Q: What chemical problem does this site pose? The target is a transcription factor zinc-finger domain-containing protein from Rhodobacterales, and the binder is a 70-residue minibinder.

Target: MIKCPSCAKVNKPAKRVDFTGAKQICPYCKFIWTEPSLALKKHRETRYSRLFDLHELLRERQYKNLENKFNKRVITAQKYSDEIAKLESRDENIEFALETVYAKSI

Starting binder: QTLLERAERERDRTQRRFASVMRRMIRRFDAADEDDEDAIEAAMRDYRILQSLARRLRSIHRLIDELLAQ

Modelled complex:
Amino acid sequence: MIKCPSCAKVNKPAKRVDFTGAKQICPYCKFIWTEPSLALKKHRETRYSRLFDLHELLRERQYKNLENKFNKRVITAQKYSDEIAKLESRDENIEFALETVYAKSI
Amino acid sequence: QTLLERAERERDRTQRRFASVMRRMIRRFDAADEDDEDAIEAAMRDYRILQSLARRLRSIHRLIDELLAQ
């Protein structure tokens, strides 16, 4: 729910009027404005979701590559275990950065 | 300038670089066709840079927390 800054009537957010999704047109008085809460929140949520999707995909590829090396006997069980621990530490670091930079830095 | 102020500036610089590399990684991946292995490799290189920046960022936050606890 958003309020028109010109006529003060409360409305549901309009469909995307521009590429940001934050531009609004009042259905009553036709006043046009940029709704700051939609621009900032939606933009952050979309990038955050996309970045998590890519993180999950790319880390899975790293784990699969490591598993393949172990299955083909290119590395020992000890080396495999050591490399898994490194990947887990990197996952923790990335998730920390995502939370501090994009989800919780405001 | 204090050690805390230096750490805070380095945190801000690292955050800006993390965001820039992240945007580049997303652009490269989203522009690529499904079978474009060169684009996937470029995204993986950016991902490794992000992992390094994330480790540095976590270390800087620990330092800032320690300095604030004094």
């Amino acid at each position: 729910m958003i309020k028109c800054p010109s006529c003060a009537k409360v409305n549901k957010p309009a469909k995307r009027v521009d590429f940001t999704g934050a531009k609004q047109i009042c259905p009553y008085c036709k006043f046009i404005w940029t709704e700051p809460s939609l621009a900032l929140k939606k933009h952050r949520e979309t990038r955050y979701s996309r970045l998590f999707d890519l993180h999950e995909l790319l880390r899975e590829r790293q784990y699969k590559n490591l598993e393949n090396k172990f299955n083909k006997r290119v590395i020992t069980a000890q080396k495999y275990s050591d490399e898994i621990a490194k990947l887990e530490s990197r996952d923790e670091n990335i998730e920390f950065a995502l939370e501090t930079v994009y989800a919780k830095s405001i | 300038q204090t050690l805390l102020e230096r750490a805070e500036r380095e945190r801000d610089r690292t955050q800006r670089r993390f965001a820039s590399v992240m945007r580049r990684m997303i652009r490269r991946f989203d522009a690529a066709d499904e079978d474009d292995e060169d684009a996937i490799e470029a995204a993986m290189r950016d991902y490794r840079i992000l992992q390094s920046l994330a480790r540095r960022l976590r270390s800087i936050h620990r330092l800032i927390d320690e300095l604030l606890a004094q």

A: The site's helices mix greasy side chains with charged ones, notably arginines. The binder's two helices must cover the former while leaving the latter water or a polar partner. All structures and outcomes here are computed, not measured.

Q: Does threonine in place of the binder's Ala54 favour or disfavour binding?

A: It is predicted to disfavour binding strongly. Ala54, on helix 2, sits against the target's Asn93 and Ile94, and with threonine no reliable complex emerges. A branched side chain may not fit there. The starting design stays.

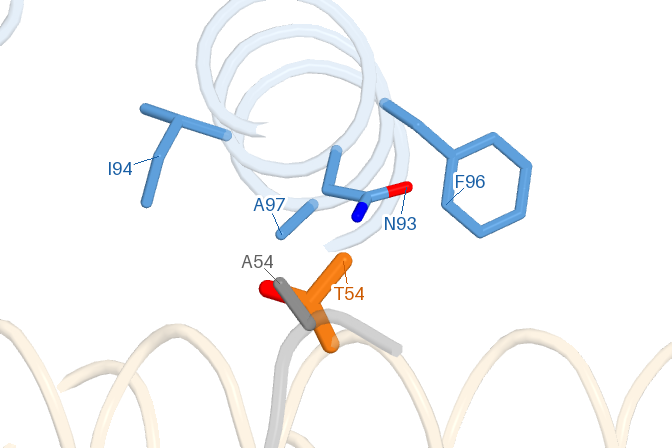
Threonine (orange) in place of Ala54 (grey), with the target's Asn93, Ile94, Phe96 and Ala97 in blue. The close-ups each come from a single predicted structure, whose polar contacts are dashed; a bond that most other predictions lack is treated as absent in the text.

Q: Would you expect phenylalanine in place of Arg23 to destabilise the complex?

A: No, the complex is predicted to be stabilised. Arg23, on helix 1, holds a positive charge near the target's Arg47, whereas phenylalanine lies against that residue, plausibly trading repulsion for packing. The binder's Ala43 also gains the target's Leu58, while its Ile26 loses the target's Leu54. This becomes the best design so far.

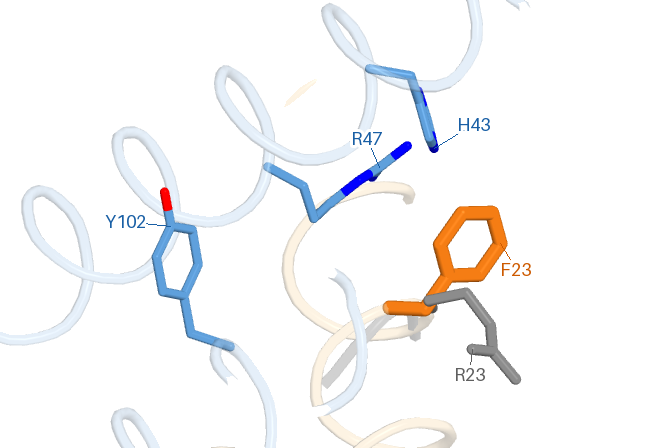
Phenylalanine in place of Arg23, with the target's His43, Arg47 and Tyr102.

Q: With methionine in place of Phe23 and leucine in place of Gln51, how does binding compare with the best design so far?

A: It is modelled as far weaker, with no dependable pose. Phe23 rests on the target's Arg47, and Gln51, on helix 2, hydrogen-bonds to the target's Gln62, which leucine's side chain cannot do. Either replacement could be responsible, and neither is kept.

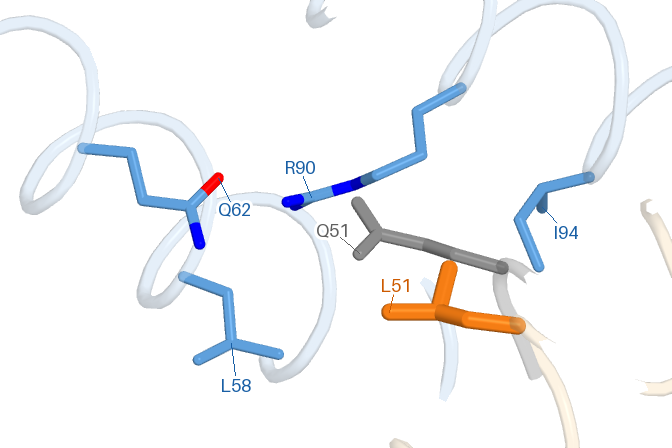
Leucine in place of Gln51, with the target's Leu58, Gln62, Arg90 and Ile94.

Q: Is binding favoured by lysine in place of Glu8?

A: The prediction is about unchanged. Neither side chain at this helix 1 position keeps contact with the target, which probably explains why reversing the charge matters so little. Glu8 stays.

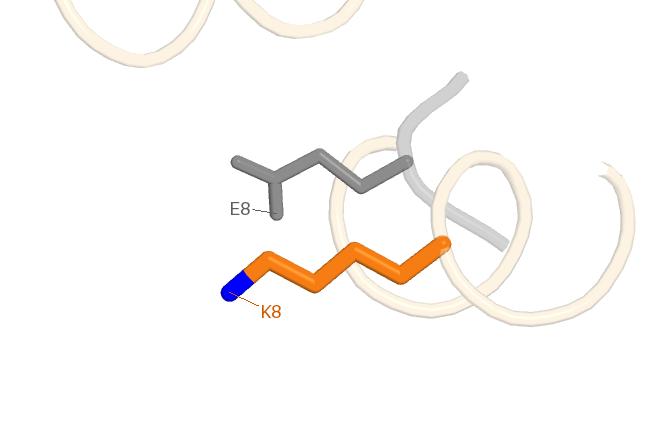
Lysine in place of Glu8, with no target residue near enough to draw.

Q: Would valine in place of Phe29, with serine in place of Arg55, destabilise the complex?

A: Yes, it is predicted to be less stable. Phe29, on helix 1, spans the target's Arg50, Leu54 and Leu57, while valine reaches only Leu54. Position 55, on helix 2, grazes the target's Asn93 either way. Lost packing is a plausible cause, though this step cannot separate the replacements. Both are dropped.

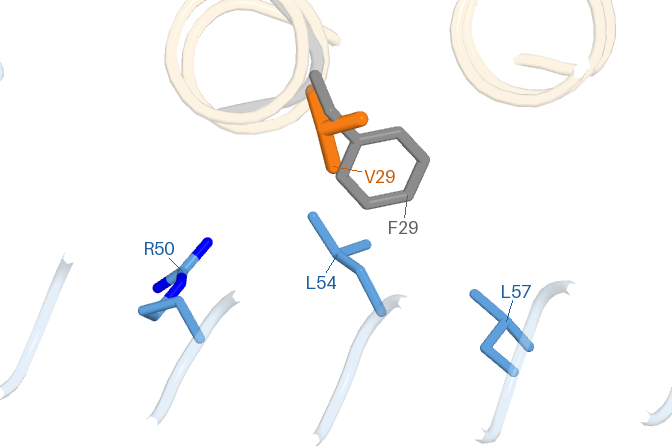
Valine in place of Phe29, with the target's Arg50, Leu54 and Leu57.

Q: How does a variant with lysine in place of Arg55 bind?

A: It is expected to bind much as the best design so far does. Lysine keeps the positive charge and, like arginine, only brushes the target's Asn93. Arg55 is retained.

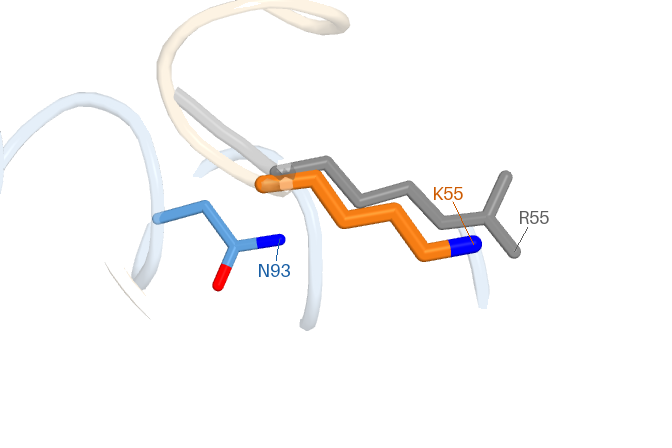
Lysine in place of Arg55, with the target's Asn93.

Q: Does serine in place of Ala54 help or hinder binding?

A: It is predicted to do neither. Serine keeps alanine's contacts with the target's Asn93 and Ile94. A hydroxyl thus seems tolerable, suggesting that threonine's difficulty is its extra methyl group. Ala54 stays.

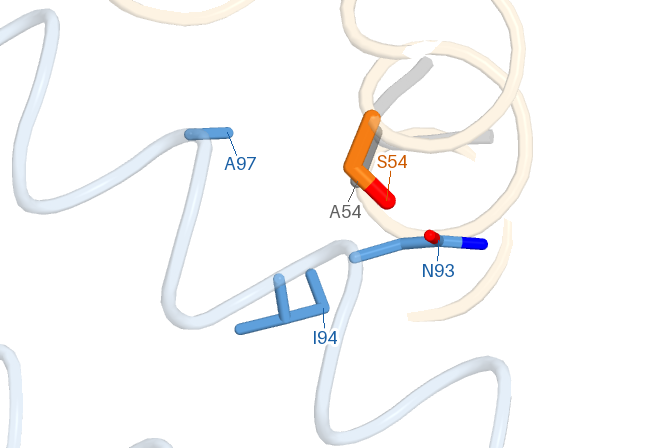
Serine in place of Ala54, with the target's Asn93, Ile94 and Ala97.

Q: Would you expect arginine in place of Gln15 and glutamate in place of Asp30 to destabilise the complex?

A: Yes, its computed stability falls. On helix 1, Gln15 hydrogen-bonds to the target's Lys104. Arginine touches the target's Thr100 and Lys104 but brings like charges together. Glutamate preserves Asp30's salt bridge to the target's Arg50, so repulsion is the likelier cause, though unproven. Neither is kept.

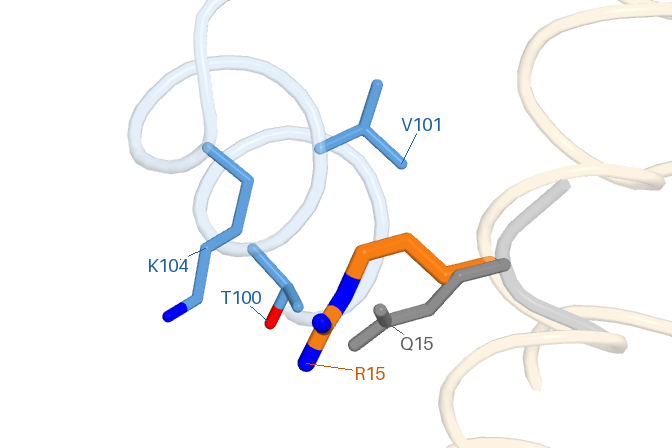
Arginine in place of Gln15, with the target's Thr100, Val101 and Lys104.

Q: Describe binding with phenylalanine in place of Tyr47.

A: It is predicted to be far weaker than for the best design so far. The ring, on helix 2, still meets the target's His55, Leu58 and Gln62, but loses the hydrogen bond to His55 and contact with the target's Arg59. Only the hydroxyl is removed, so that bond appears important. Tyr47 stays.

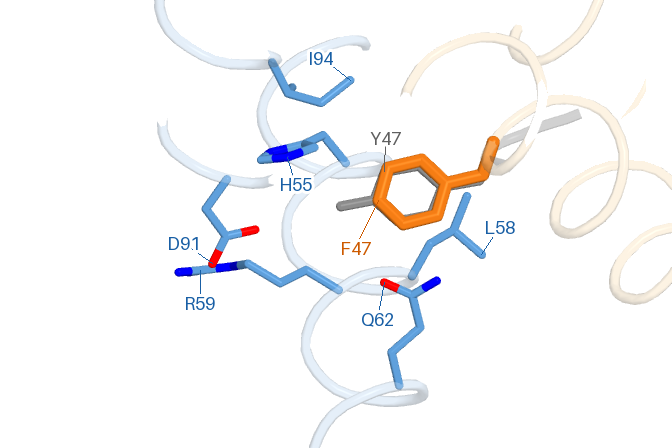
Phenylalanine in place of Tyr47, with the target's His55, Leu58, Arg59 and Gln62.

Q: Do tyrosine in place of Phe18 and valine in place of Phe29 favour binding?

A: They strongly disfavour it in the prediction, leaving no trustworthy pose. Phe18, on helix 1, lies against the target's Ile94 and Ala97, where a hydroxyl might be buried without a partner. Valine also removes the ring covering the target's Leu54 and Leu57. Both are discarded.

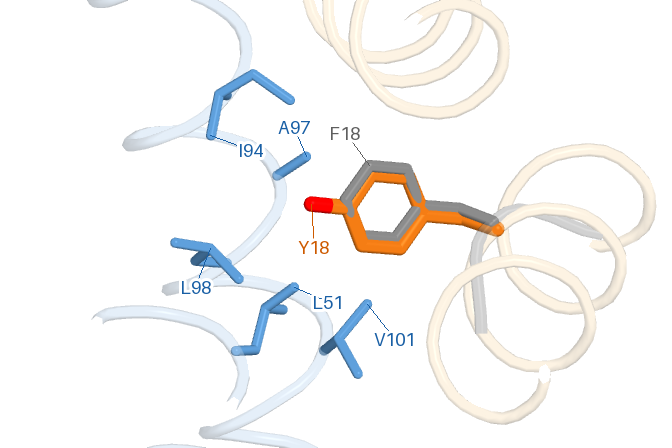
Tyrosine in place of Phe18, laid onto the earlier pose, with the target's Leu51, Ile94, Ala97 and Leu98.

Q: Would tyrosine in place of Phe18 destabilise the complex when paired with isoleucine in place of Phe29?

A: Yes, severe destabilisation is predicted, again without a reliable pose. The somewhat larger isoleucine brings no rescue. Suspicion falls on the shared Tyr18, but both variants also lose the ring at 29, so the cause stays open. Both phenylalanines remain.

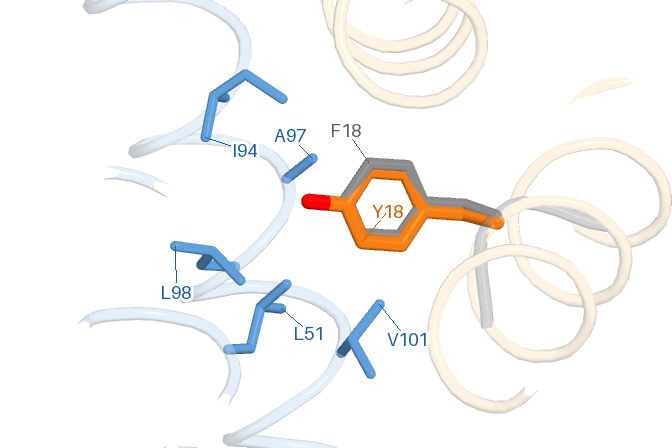
Tyrosine in place of Phe18, overlaid on the earlier pose, with the target's Ile94, Ala97, Leu98 and Val101.

Q: How does leucine in place of Ile26 compare with the best design so far?

A: The variant is modelled to bind more tightly. Isoleucine, on helix 1, contacts the target's Arg50 and Leu51, and leucine adds the target's Arg47. The binder's Phe18 and Met22 also gain the target's Leu98. Branching farther from the backbone may suit both the helix and this surface. Leu26 is carried forward.

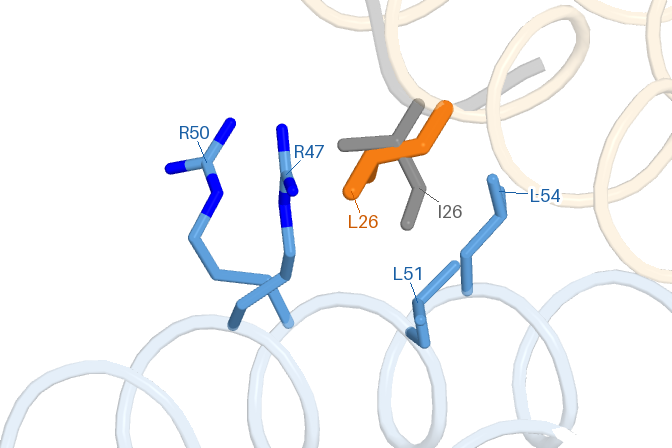
Leucine in place of Ile26, with the target's Arg47, Arg50, Leu51 and Leu54.

Q: Do aspartate in place of Gln15 and tyrosine in place of Phe29 favour or disfavour binding?

A: Together they are predicted to favour it. Gln15 now rests on the target's Val101, whereas aspartate forms a salt bridge with the target's Lys104. Tyrosine keeps the ring on the target's Leu54 and Leu57. The charge pair is an appealing explanation, but neither replacement appears alone. Both join the best design so far.

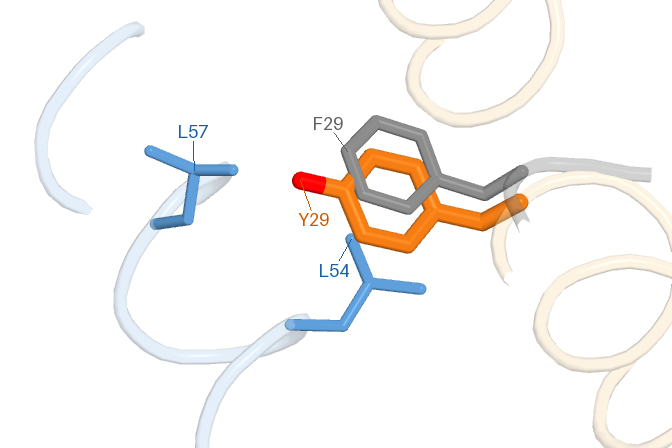
Tyrosine in place of Phe29, with the target's Leu54 and Leu57.

Q: Would you expect tyrosine in place of Leu50 to destabilise the complex?

A: Yes, predicted stability drops sharply. Leu50, on helix 2, scarcely reaches the target's Ile94. Tyrosine lies against it, but the binder's Met22 loses the target's Leu98 and Tyr102, and its Phe23 also loses Tyr102. The added bulk may prop helix 1 away. Leu50 stays.

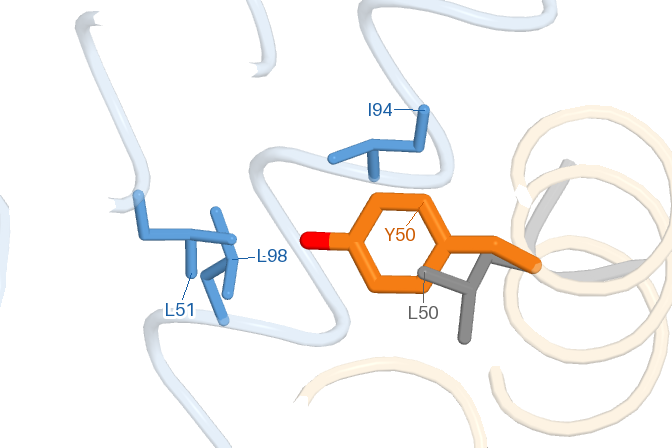
Tyrosine in place of Leu50, with the target's Leu51, Ile94 and Leu98.

Q: Describe binding with threonine in place of Ala54 and phenylalanine in place of His61.

A: It is computed to be far weaker than for the best design so far, with no credible pose. Ala54 nestles against the target's Asn93 and Ile94, and His61, further along helix 2, against its Phe96. Threonine's earlier result suggests it could suffice for this loss, leaving phenylalanine's effect unknown. Neither is kept.

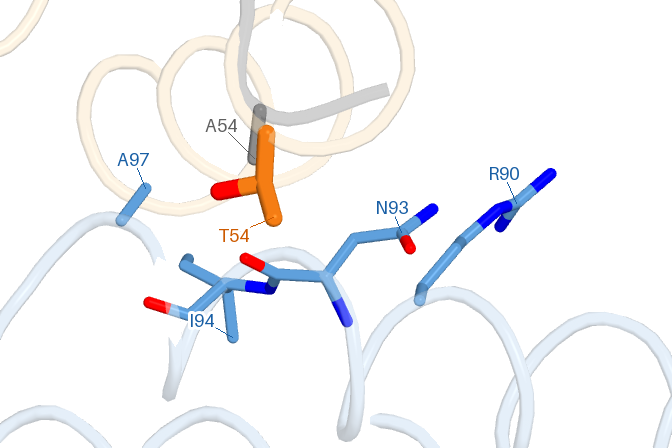
Threonine in place of Ala54, laid onto the earlier pose, with the target's Arg90, Asn93, Ile94 and Ala97.

Q: Does valine in place of the binder's Leu57 favour binding?

A: Predicted binding is about the same. This helix 2 leucine skims the target's Ala97 and Val101, while valine settles on the target's Phe96 and Ala97. The closer contact brings no evident gain, so leucine stays.

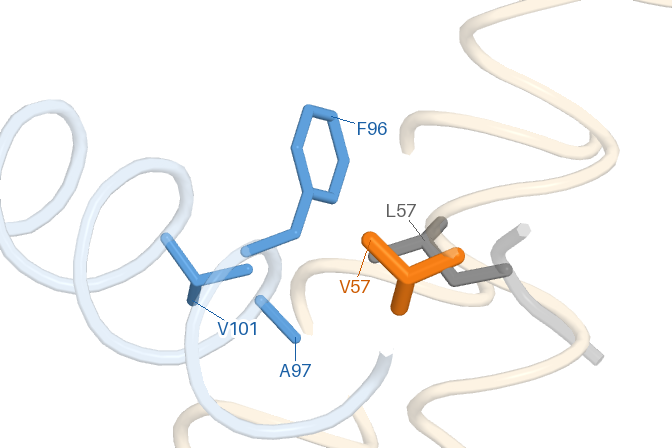
Valine in place of the binder's Leu57, with the target's Phe96, Ala97 and Val101.

Q: Would tyrosine in place of Glu41 destabilise the complex?

A: Yes, a large loss of stability is predicted. Glu41, on helix 2, only brushes the target's Arg61, and tyrosine finds no lasting contact. Yet the pose shifts, parting the binder's Leu26 and Tyr47 from the target's Arg47 and Arg59, respectively. The local contacts do not explain so large an effect. Glu41 stays.

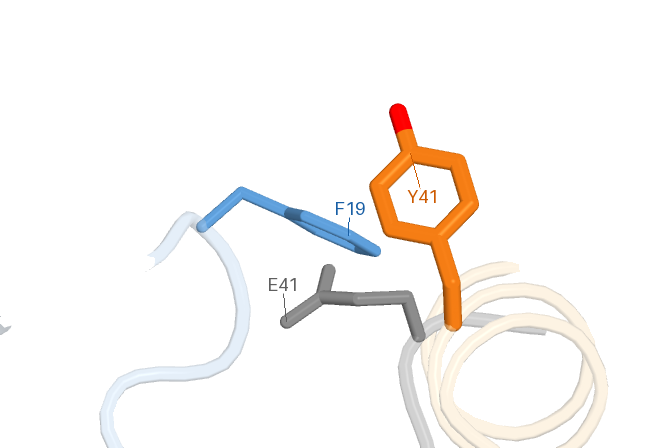
Tyrosine in place of Glu41, with the old binder laid onto the new pose and the target's Phe19 drawn.

Q: How does a variant with methionine in place of Gln51 bind?

A: It is expected to bind far more weakly than the best design so far. Methionine touches the target's Gln62, Arg90 and Ile94 but gives up the hydrogen bond to Gln62, and helix 1 loses contact with the target's Tyr102 and Ser105. Greasy packing apparently cannot replace that polar link, consistent with the earlier variant carrying leucine here. Gln51 stays.

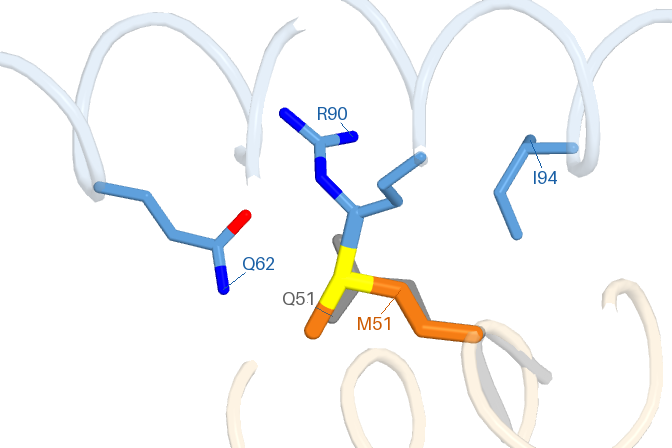
Methionine in place of Gln51, with the target's Gln62, Arg90 and Ile94.

Q: Do arginine in place of Tyr29 and phenylalanine in place of the binder's Leu57 favour or disfavour binding?

A: They are predicted to disfavour it. Arginine keeps the target's Leu54 but loses the target's Leu57, while phenylalanine spreads across the target's Phe96, Ala97, Thr100 and Val101. Losing the ring at 29 may outweigh that gain, or the new ring may itself fit poorly. Neither is kept.

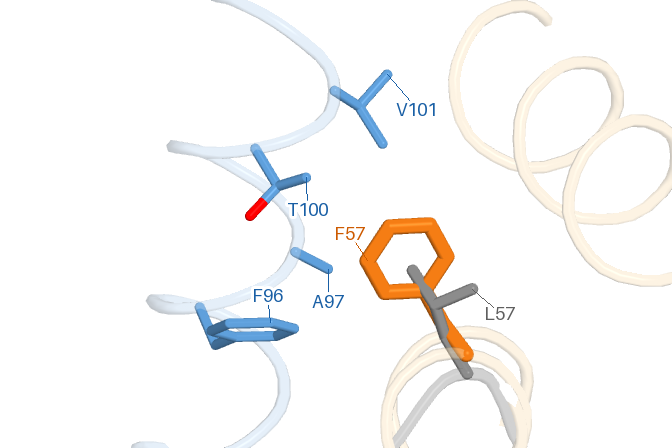
Phenylalanine in place of the binder's Leu57, with the target's Phe96, Ala97, Thr100 and Val101.

Q: Which design comes out best overall?

A: The one carrying Asp15, Phe23, Leu26 and Tyr29, predicted to bind far better than the start: QTLLERAERERDRTDRRFASVMFRMLRRYDAADEDDEDAIEAAMRDYRILQSLARRLRSIHRLIDELLAQ

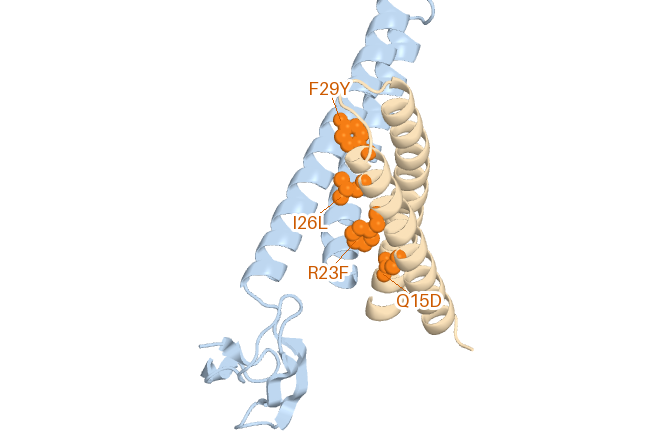
The final complex, with the target pale blue, the binder pale orange and side chains that differ from the start as orange spheres.

Q: What does this target want from a binder?

A: On helix 1, the predictions favour a broad hydrophobic face, made of Phe18, Met22, Phe23, Met25, Leu26 and an aromatic ring at 29, over the target's leucines and neighbouring side chains. Acidic residues suit the basic rim, where the binder's Asp15, Asp30 and Glu37 pair with the target's Lys104, Arg50 and Arg61. The binder's Arg58 likewise pairs with the target's Glu92.

On helix 2, they favour Tyr47 and Gln51 as hydrogen-bond partners for the target's His55 and Gln62, and a small residue, alanine or serine, at 54. Binder positions 8, 55 and 57 tolerate the single replacements tried.

They argue against threonine at 54, tyrosine at 41 or 50, and positive charge beside the target's Arg47. Less certainly, since the evidence comes from paired replacements, they also discourage arginine at 15, tyrosine at 18 and losing the ring at 29. Added packing seems to help only where the existing fit and hydrogen bonds survive.